Our target is a bacterial flavin reductase-like domain-containing protein.

Target sequence: MIDPQVMRDVLGHFVSGVTVVTAMGADGPVGFTCQSFSSLSLDPPLVAFAPARTSTTWPRLRDARRFCVNVLAEEQRDLSRQFARSGTDKYAGVSWAESPYGSPVLDGVVAWIDSELWAEYDGGDHTIVVARVLDLGADASRTPLLFHRGAYGLQAALLDPEG

Starting minibinder: MIRVVEILGIKLVPREVYIDGELRDGYAVFMKYRLDGGIRSMSIQIVRDKSDEKELLKEFAKNLKERLKSPIVFKFGDYYEILR

Computed backbone of the complex, before any changes:
């Protein structure tokens, strides 16, 4: 039996970016913070991410069928935390533009990947979501938000000398 | 440099909101606006008894100033208003 805390600790050594997946729902914009994002295929153009089966937000994005993956900038750790909180107004103080296919593109992101639902697969206590890329863009002048060992930013002293 | 924000629409959606650790009746307020030729949206939360239009615009101005790191002026058709 693998201890869940040990698993999180070990897996956290694999540094990741941080995304917020957004959609326009029936009663306004929805979204959630996601670090399980990955590229998948170039032809067809596919990406993947894995919401928890307990997510109350993913069903609303599924119903919308179209959503945007927003790759967060290093300045956006508070935005990441805001979209990770359950039971709150996740969009309080948030600004966005509408993508060509109707999904929110959050202001200030490094990249955005406008997508539509392709397939869902069993991933244990998560669902593996595959999405077809409809349009995308990036701002090369921005530095991405990183998640490493359970915290934002690189957690090695030799790589982050004060400053 | 002053940024010009043209207000295109405001929508209030009833929501329960957290204020000082207490859940209260309020609104999610969505403002659609034009900035630098592009149409954008922003959202804030307010308690129901503070839905006065002037106070609402002040809260939006506060949030926009923080994000843009610039002074702003609101445009309403041909009229301009600077909020502190």
């Amino acid at each position: 039996m693998i201890d869940p805390q040990v698993m999180r600790d070990v897996l956290g050594h694999f540094v990741s970016g941080v995304t917020v997946v957004t959609a326009m729902g029936a009663d306004g914009p929805v979204g959630f913070t996601c670090q399980s994002f990955s590229s998948l295929s170039l032809d067809p153009p596919l990406v993947a991410f894995a919401p928890a089966r307990t997510s109350t937000t993913w069903p609303r994005l599924r119903d919308a069928r179209r959503f945007c993956v927003n790759v967060l900038a290093e300045e956006q750790r508070d935005l990441s935390r805001q979209f990770a909180r359950s039971g709150t107004d996740k969009y309080a103080g948030v600004s966005w533009a509408e993508s060509p296919y109707g999904s929110p593109v959050l202001d200030g992101v490094v990249a955005w990947i406008d997508s539509e639902l392709w397939a869902e697969y069993d991933g244990g206590d998560h669902t593996i979501v595959v999405a077809r890329v409809l349009d995308l863009g990036a701002d090369a002048s921005r530095t991405p938000l990183l998640f490493h060992r359970g915290a934002y930013g690189l957690q090695a002293a030799l790589l982050d000398p004060e400053g | 440099m002053i940024r010009v924000v043209e207000i295109l629409g405001i929508k209030l959606v009833p929501r329960e909101v957290y204020i000082d650790g207490e859940l209260r009746d309020g609104y999610a307020v969505f403002m659609k606006y034009r900035l630098d030729g592009g149409i954008r949206s922003m959202s804030i939360q307010i308690v129901r008894d503070k839905s006065d239009e002037k106070e609402l615009l002040k809260e939006f101005a506060k949030n926009l100033k923080e994000r843009l790191k610039s002074p702003i002026v609101f445009k309403f058709g041909d009229y301009y208003e600077i909020l502190r």

Every structure and outcome here comes from computed predictions, and none is measured.

We begin with two binder edits, arginine 40 to lysine and glutamine 45 to threonine. Arg40 forms a salt bridge with the target's Asp107, while Gln45 hydrogen bonds to its Asp89 and touches its Ala92. The result is a predicted gain, and this becomes our baseline, the best design so far. Both the bridge and the hydrogen bond survive. Shorter side chains may hold them with less loss of freedom, but we cannot credit either edit alone.

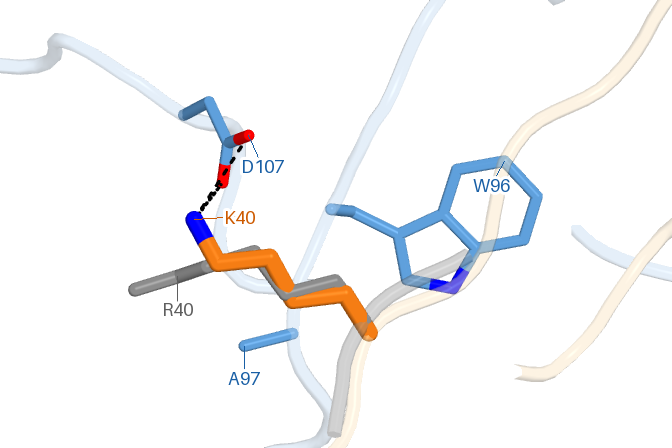
Arginine 40 to lysine near target Trp96, Ala97 and Asp107, with the old side chain gray, the new one orange and the target blue. These views use one predicted model apiece and draw its polar contacts as dashes; the text goes by what most predictions agree on, which may be fewer bonds.

Now take serine 43 to isoleucine. This serine rests against the target's Tyr91 and Trp96, and its backbone pairs with target Gly93 and Val94. The design ranks far lower. No reliable bound arrangement emerges, which suggests that a branched side chain lacks room beside those rings.

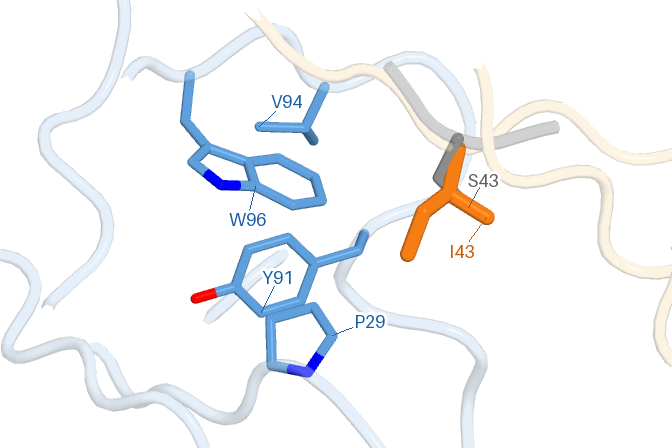
Serine 43 to isoleucine, with target Tyr91, Val94 and Trp96.

Next come leucine 23 to glutamate and phenylalanine 30 to tyrosine. Leu23 has no consistent partner, whereas Phe30 lies against target Pro29 and Trp96. This design is predicted to bind more tightly, so both edits stay. Tyr30 keeps those ring contacts and Glu23 gains none, leaving the improvement unexplained.

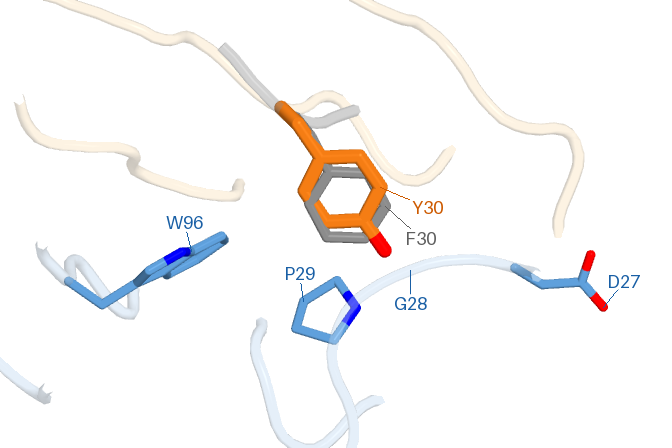
Phenylalanine 30 to tyrosine beside target Pro29 and Trp96.

What about methionine 42 to tyrosine with valine 47 to alanine? Met42 touches the target's Ser95, and Val47 makes no lasting contact. The ranking is about level, and the baseline stands. Tyr42 spreads over target Gly93 through Ser95, and the binder's Tyr18 reaches the target loop from Gly87 to Asp89. Extra contacts need not make a better design.

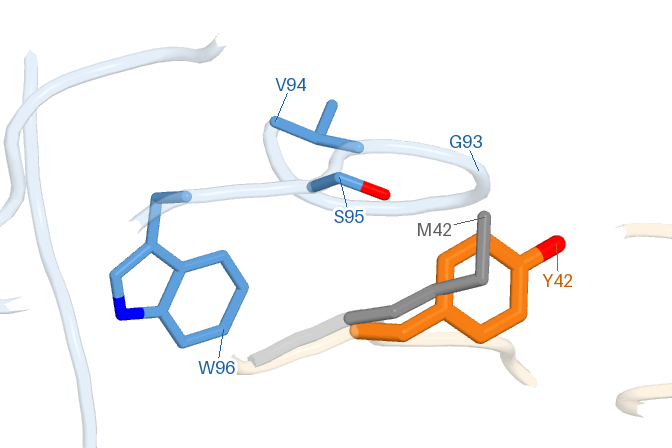
Methionine 42 to tyrosine along target Gly93 through Trp96.

We then change methionine 42 to arginine and threonine 45 to valine. The methionine meets target Ser95, and the threonine hydrogen bonds to target Asp89. Together they are expected to hurt. Arg42 hydrogen bonds to target Gly93 and Ser95, but Val45 only touches target Asp89 and Ala92, and the binder's Arg15 and Arg67 lose hydrogen bonds. Removing a hydroxyl beside a carboxylate may be part of the cost.

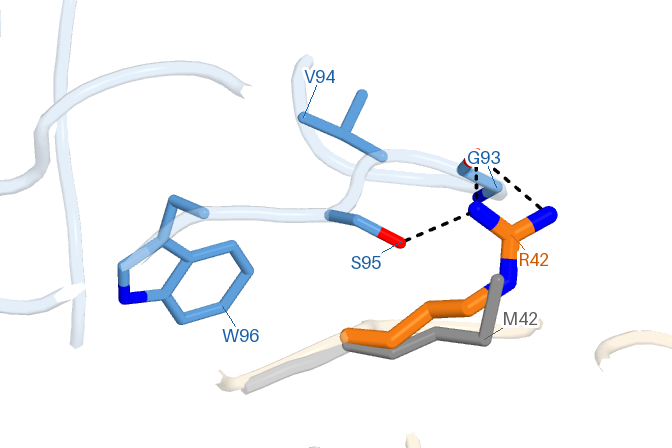
Methionine 42 to arginine, with target Gly93 and Ser95.

Consider arginine 15 to phenylalanine and lysine 40 to glutamate. Arg15 hydrogen bonds to the backbone of target Asp27, and Lys40 pairs with target Asp107. We get a large predicted loss, with no dependable placement of the binder. Glutamate plausibly repels the aspartate, and a phenyl ring cannot donate arginine's hydrogen bond. Either could be responsible.

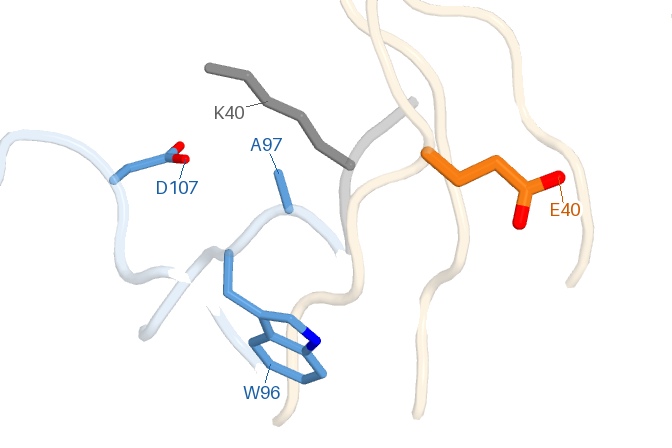
Lysine 40 to glutamate, overlaid on the earlier pose near target Trp96 and Asp107.

The next design takes isoleucine 39 to lysine and threonine 45 to leucine. Ile39 only grazes target Ala97 and Glu98, while Thr45 bonds to target Asp89. It ranks far below the baseline, and the complex is too uncertain to read. Leucine, like valine, cannot supply that hydrogen bond, though the new lysine may also contribute.

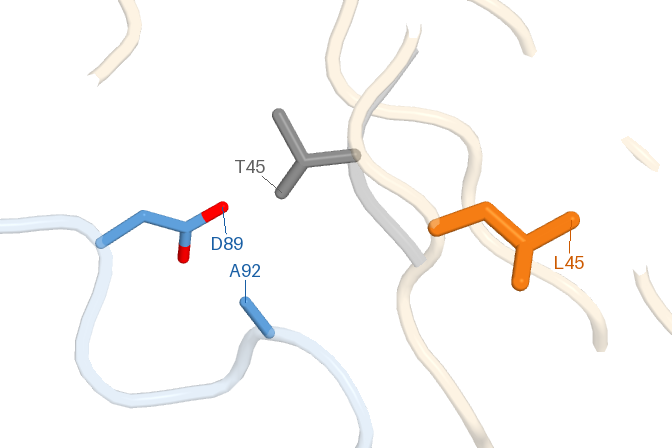
Threonine 45 to leucine, overlaid on the earlier pose near target Asp89 and Ala92.

Here we have arginine 15 to asparagine and serine 43 to tyrosine. The arginine reaches target Asp27, and the serine sits against target Tyr91 and Trp96. Binding is predicted to be much weaker, and no convincing complex forms. Crowding at position 43 would fit the isoleucine result, although asparagine may also be too short to replace arginine.

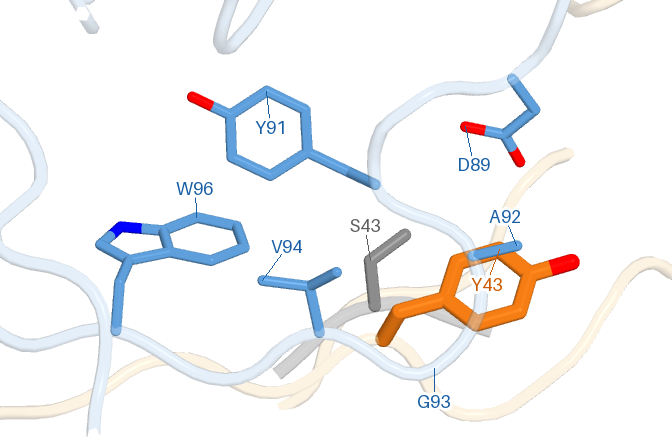
Serine 43 to tyrosine among target Tyr91, Gly93, Val94 and Trp96.

Now methionine 42 to tyrosine appears alone, replacing the side chain that touches target Ser95. The prediction is essentially unchanged, so methionine stays. The ring again adds target Gly93 and Val94 without evident benefit. The binder's Tyr18 gains nothing this time, which links its earlier loop contacts to the edit at position 47.

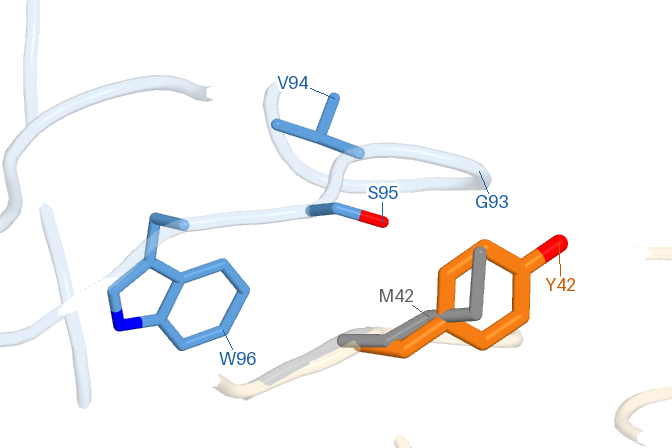
Methionine 42 to tyrosine beside target Gly93, Val94 and Ser95.

Let's turn to tyrosine 33 to leucine and isoleucine 39 to leucine. Tyr33 brushes target Ser95 and Asp107, and Ile39 skims target Ala97 and Glu98. The predicted loss is large. Neither leucine holds a contact, although the binder's Arg67 now touches target Gly93. These small changes hardly explain the outcome, so perhaps the original residues support the binder's own sheet.

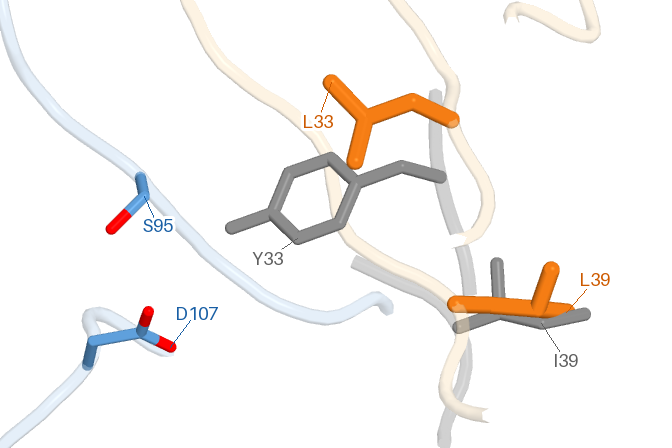
Tyrosine 33 to leucine and isoleucine 39 to leucine, with target Ser95 and Asp107.

On the binder's helix, we change lysine 54 to glutamate, at a position without a regular target partner. The design ranks about the same and is not kept. Glutamate finds no partner either, which probably explains why reversing the charge matters so little.

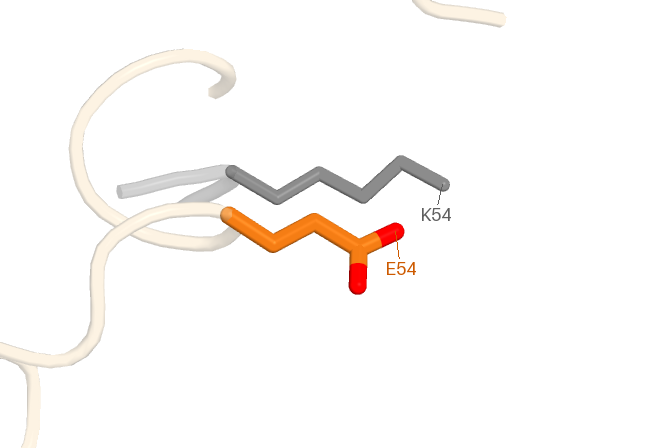
Lysine 54 to glutamate, with no target residue close enough to show.

Back on the third strand, take serine 41 to valine and serine 43 to methionine. Ser41 pairs backbones with target Trp96, and Ser43 nestles against that residue and target Tyr91. This pair is expected to hurt badly. Backbone pairing persists, but Met43 trades target Trp96 for Ala92, and the binder's Arg15 and Thr45 lose their hydrogen bonds. Bulk at position 43 may shift the binder, though valine's share is unknown.

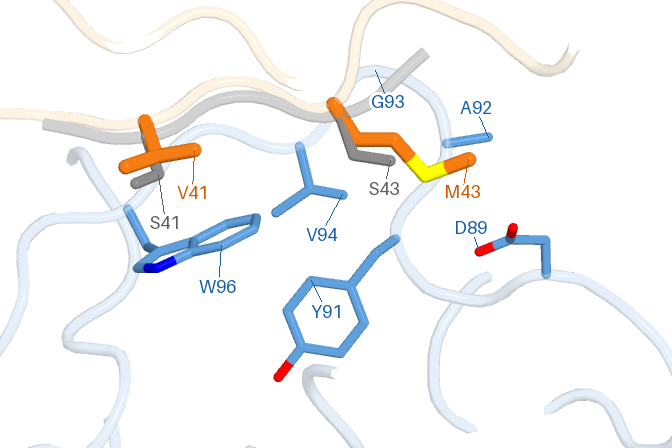
Serine 41 to valine and serine 43 to methionine, with target Tyr91, Ala92 and Trp96.

Suppose we change methionine 42 to valine and serine 43 to lysine. The first touches target Ser95, the second target Tyr91 and Trp96. The design ranks far lower and has no trustworthy docked structure. A long, charged side chain probably fits poorly at position 43, but the two effects are not separated.

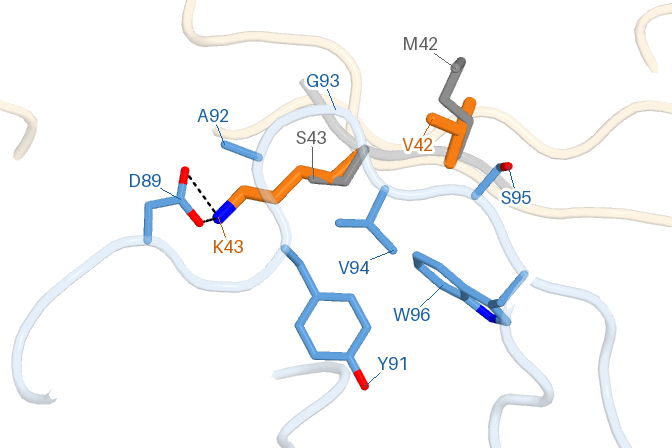
Methionine 42 to valine and serine 43 to lysine near target Tyr91, Ser95 and Trp96.

Next are valine 47 to alanine and arginine 67 to methionine. Val47 has no persistent contact, while Arg67, on the helix, hydrogen bonds to target Ser95. We see a predicted gain, and both edits enter the baseline. Met67 leans on that serine, and the binder's Tyr18 again meets target Gly87 and Thr88, with a backbone hydrogen bond to Asp89. Ala47 itself makes no stable contact. Since those loop contacts brought no gain earlier, methionine or the combination may be what matters.

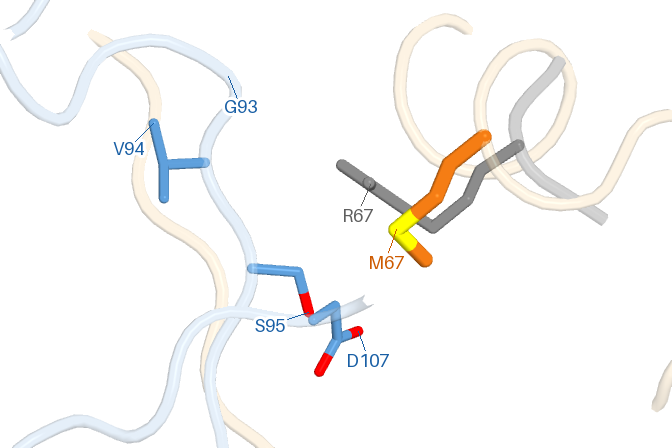
Arginine 67 to methionine near target Gly93, Val94 and Ser95.

Now try serine 43 to alanine, again at the spot against target Tyr91 and Trp96. Tighter binding is predicted, and alanine is carried forward. It keeps both ring contacts and the backbone bonds to target Gly93 and Val94. A methyl group likely suits this cramped aromatic setting better than a hydroxyl, which must shed water to be buried.

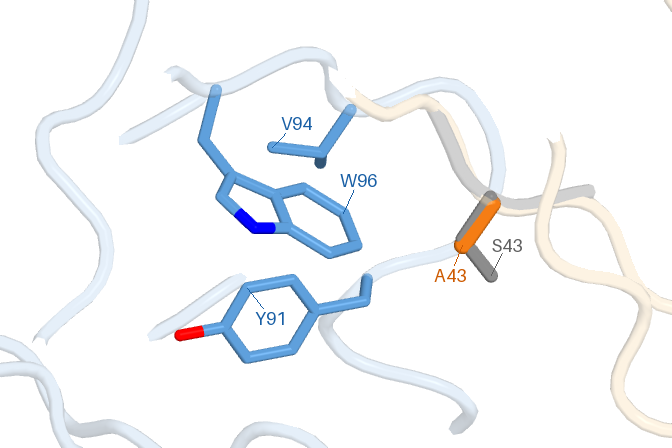
Serine 43 to alanine beside target Tyr91, Val94 and Trp96.

We move to valine 17 to tyrosine and threonine 45 to asparagine. Val17 lightly touches target Asp89, while Thr45 lies against it and hydrogen bonds to it. This design ranks lower. Asn45 keeps both interactions, but Tyr17 finds no firm contact, and neighboring Tyr18 loses the target loop. That lost grip may account for the drop, although neither edit is isolated.

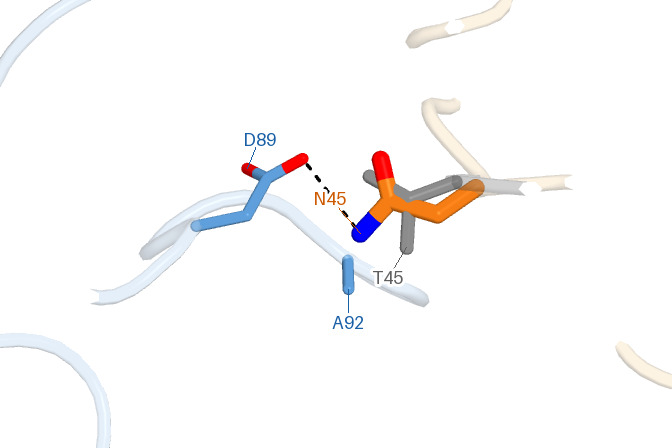
Threonine 45 to asparagine, with target Asp89 and Ala92.

The best design overall therefore carries Glu23, Tyr30, Lys40, Ala43, Thr45, Ala47 and Met67. It ranks far above the start, and its interface is predicted with confidence.

Final sequence: MIRVVEILGIKLVPREVYIDGEERDGYAVYMKYRLDGGIKSMAITIARDKSDEKELLKEFAKNLKEMLKSPIVFKFGDYYEILR

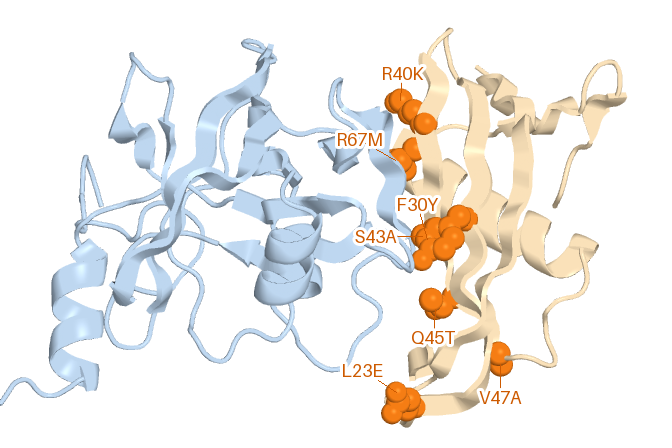
The final complex, with the target pale blue, the binder pale orange and side chains that differ from the start as orange spheres.

So what does this target want? The predictions favor a binder strand whose backbone, at positions 41 and 43, pairs with target Gly93, Val94 and Trp96. The clearest preference is for a tiny side chain at 43, with alanine the best of those tried. Around it, the favored binder places an aromatic ring at 30 against target Pro29 and Trp96, a positive charge at 40 by target Asp107, and a compact hydrogen bond donor at 45 by target Asp89. Its Arg15 reaches target Asp27, its Tyr18 covers the target loop, and its Tyr33, Met42 and Met67 gather around target Ser95. Most of these surrounding preferences rest on paired edits or contacts alone, so they are less certain.

Above all, the predictions argue against bulk at 43. More tentatively, they discourage a negative charge at 40, a purely hydrophobic residue at 45, and replacing Arg15, Val17, Tyr33 or Ile39, even where the contacts look slight.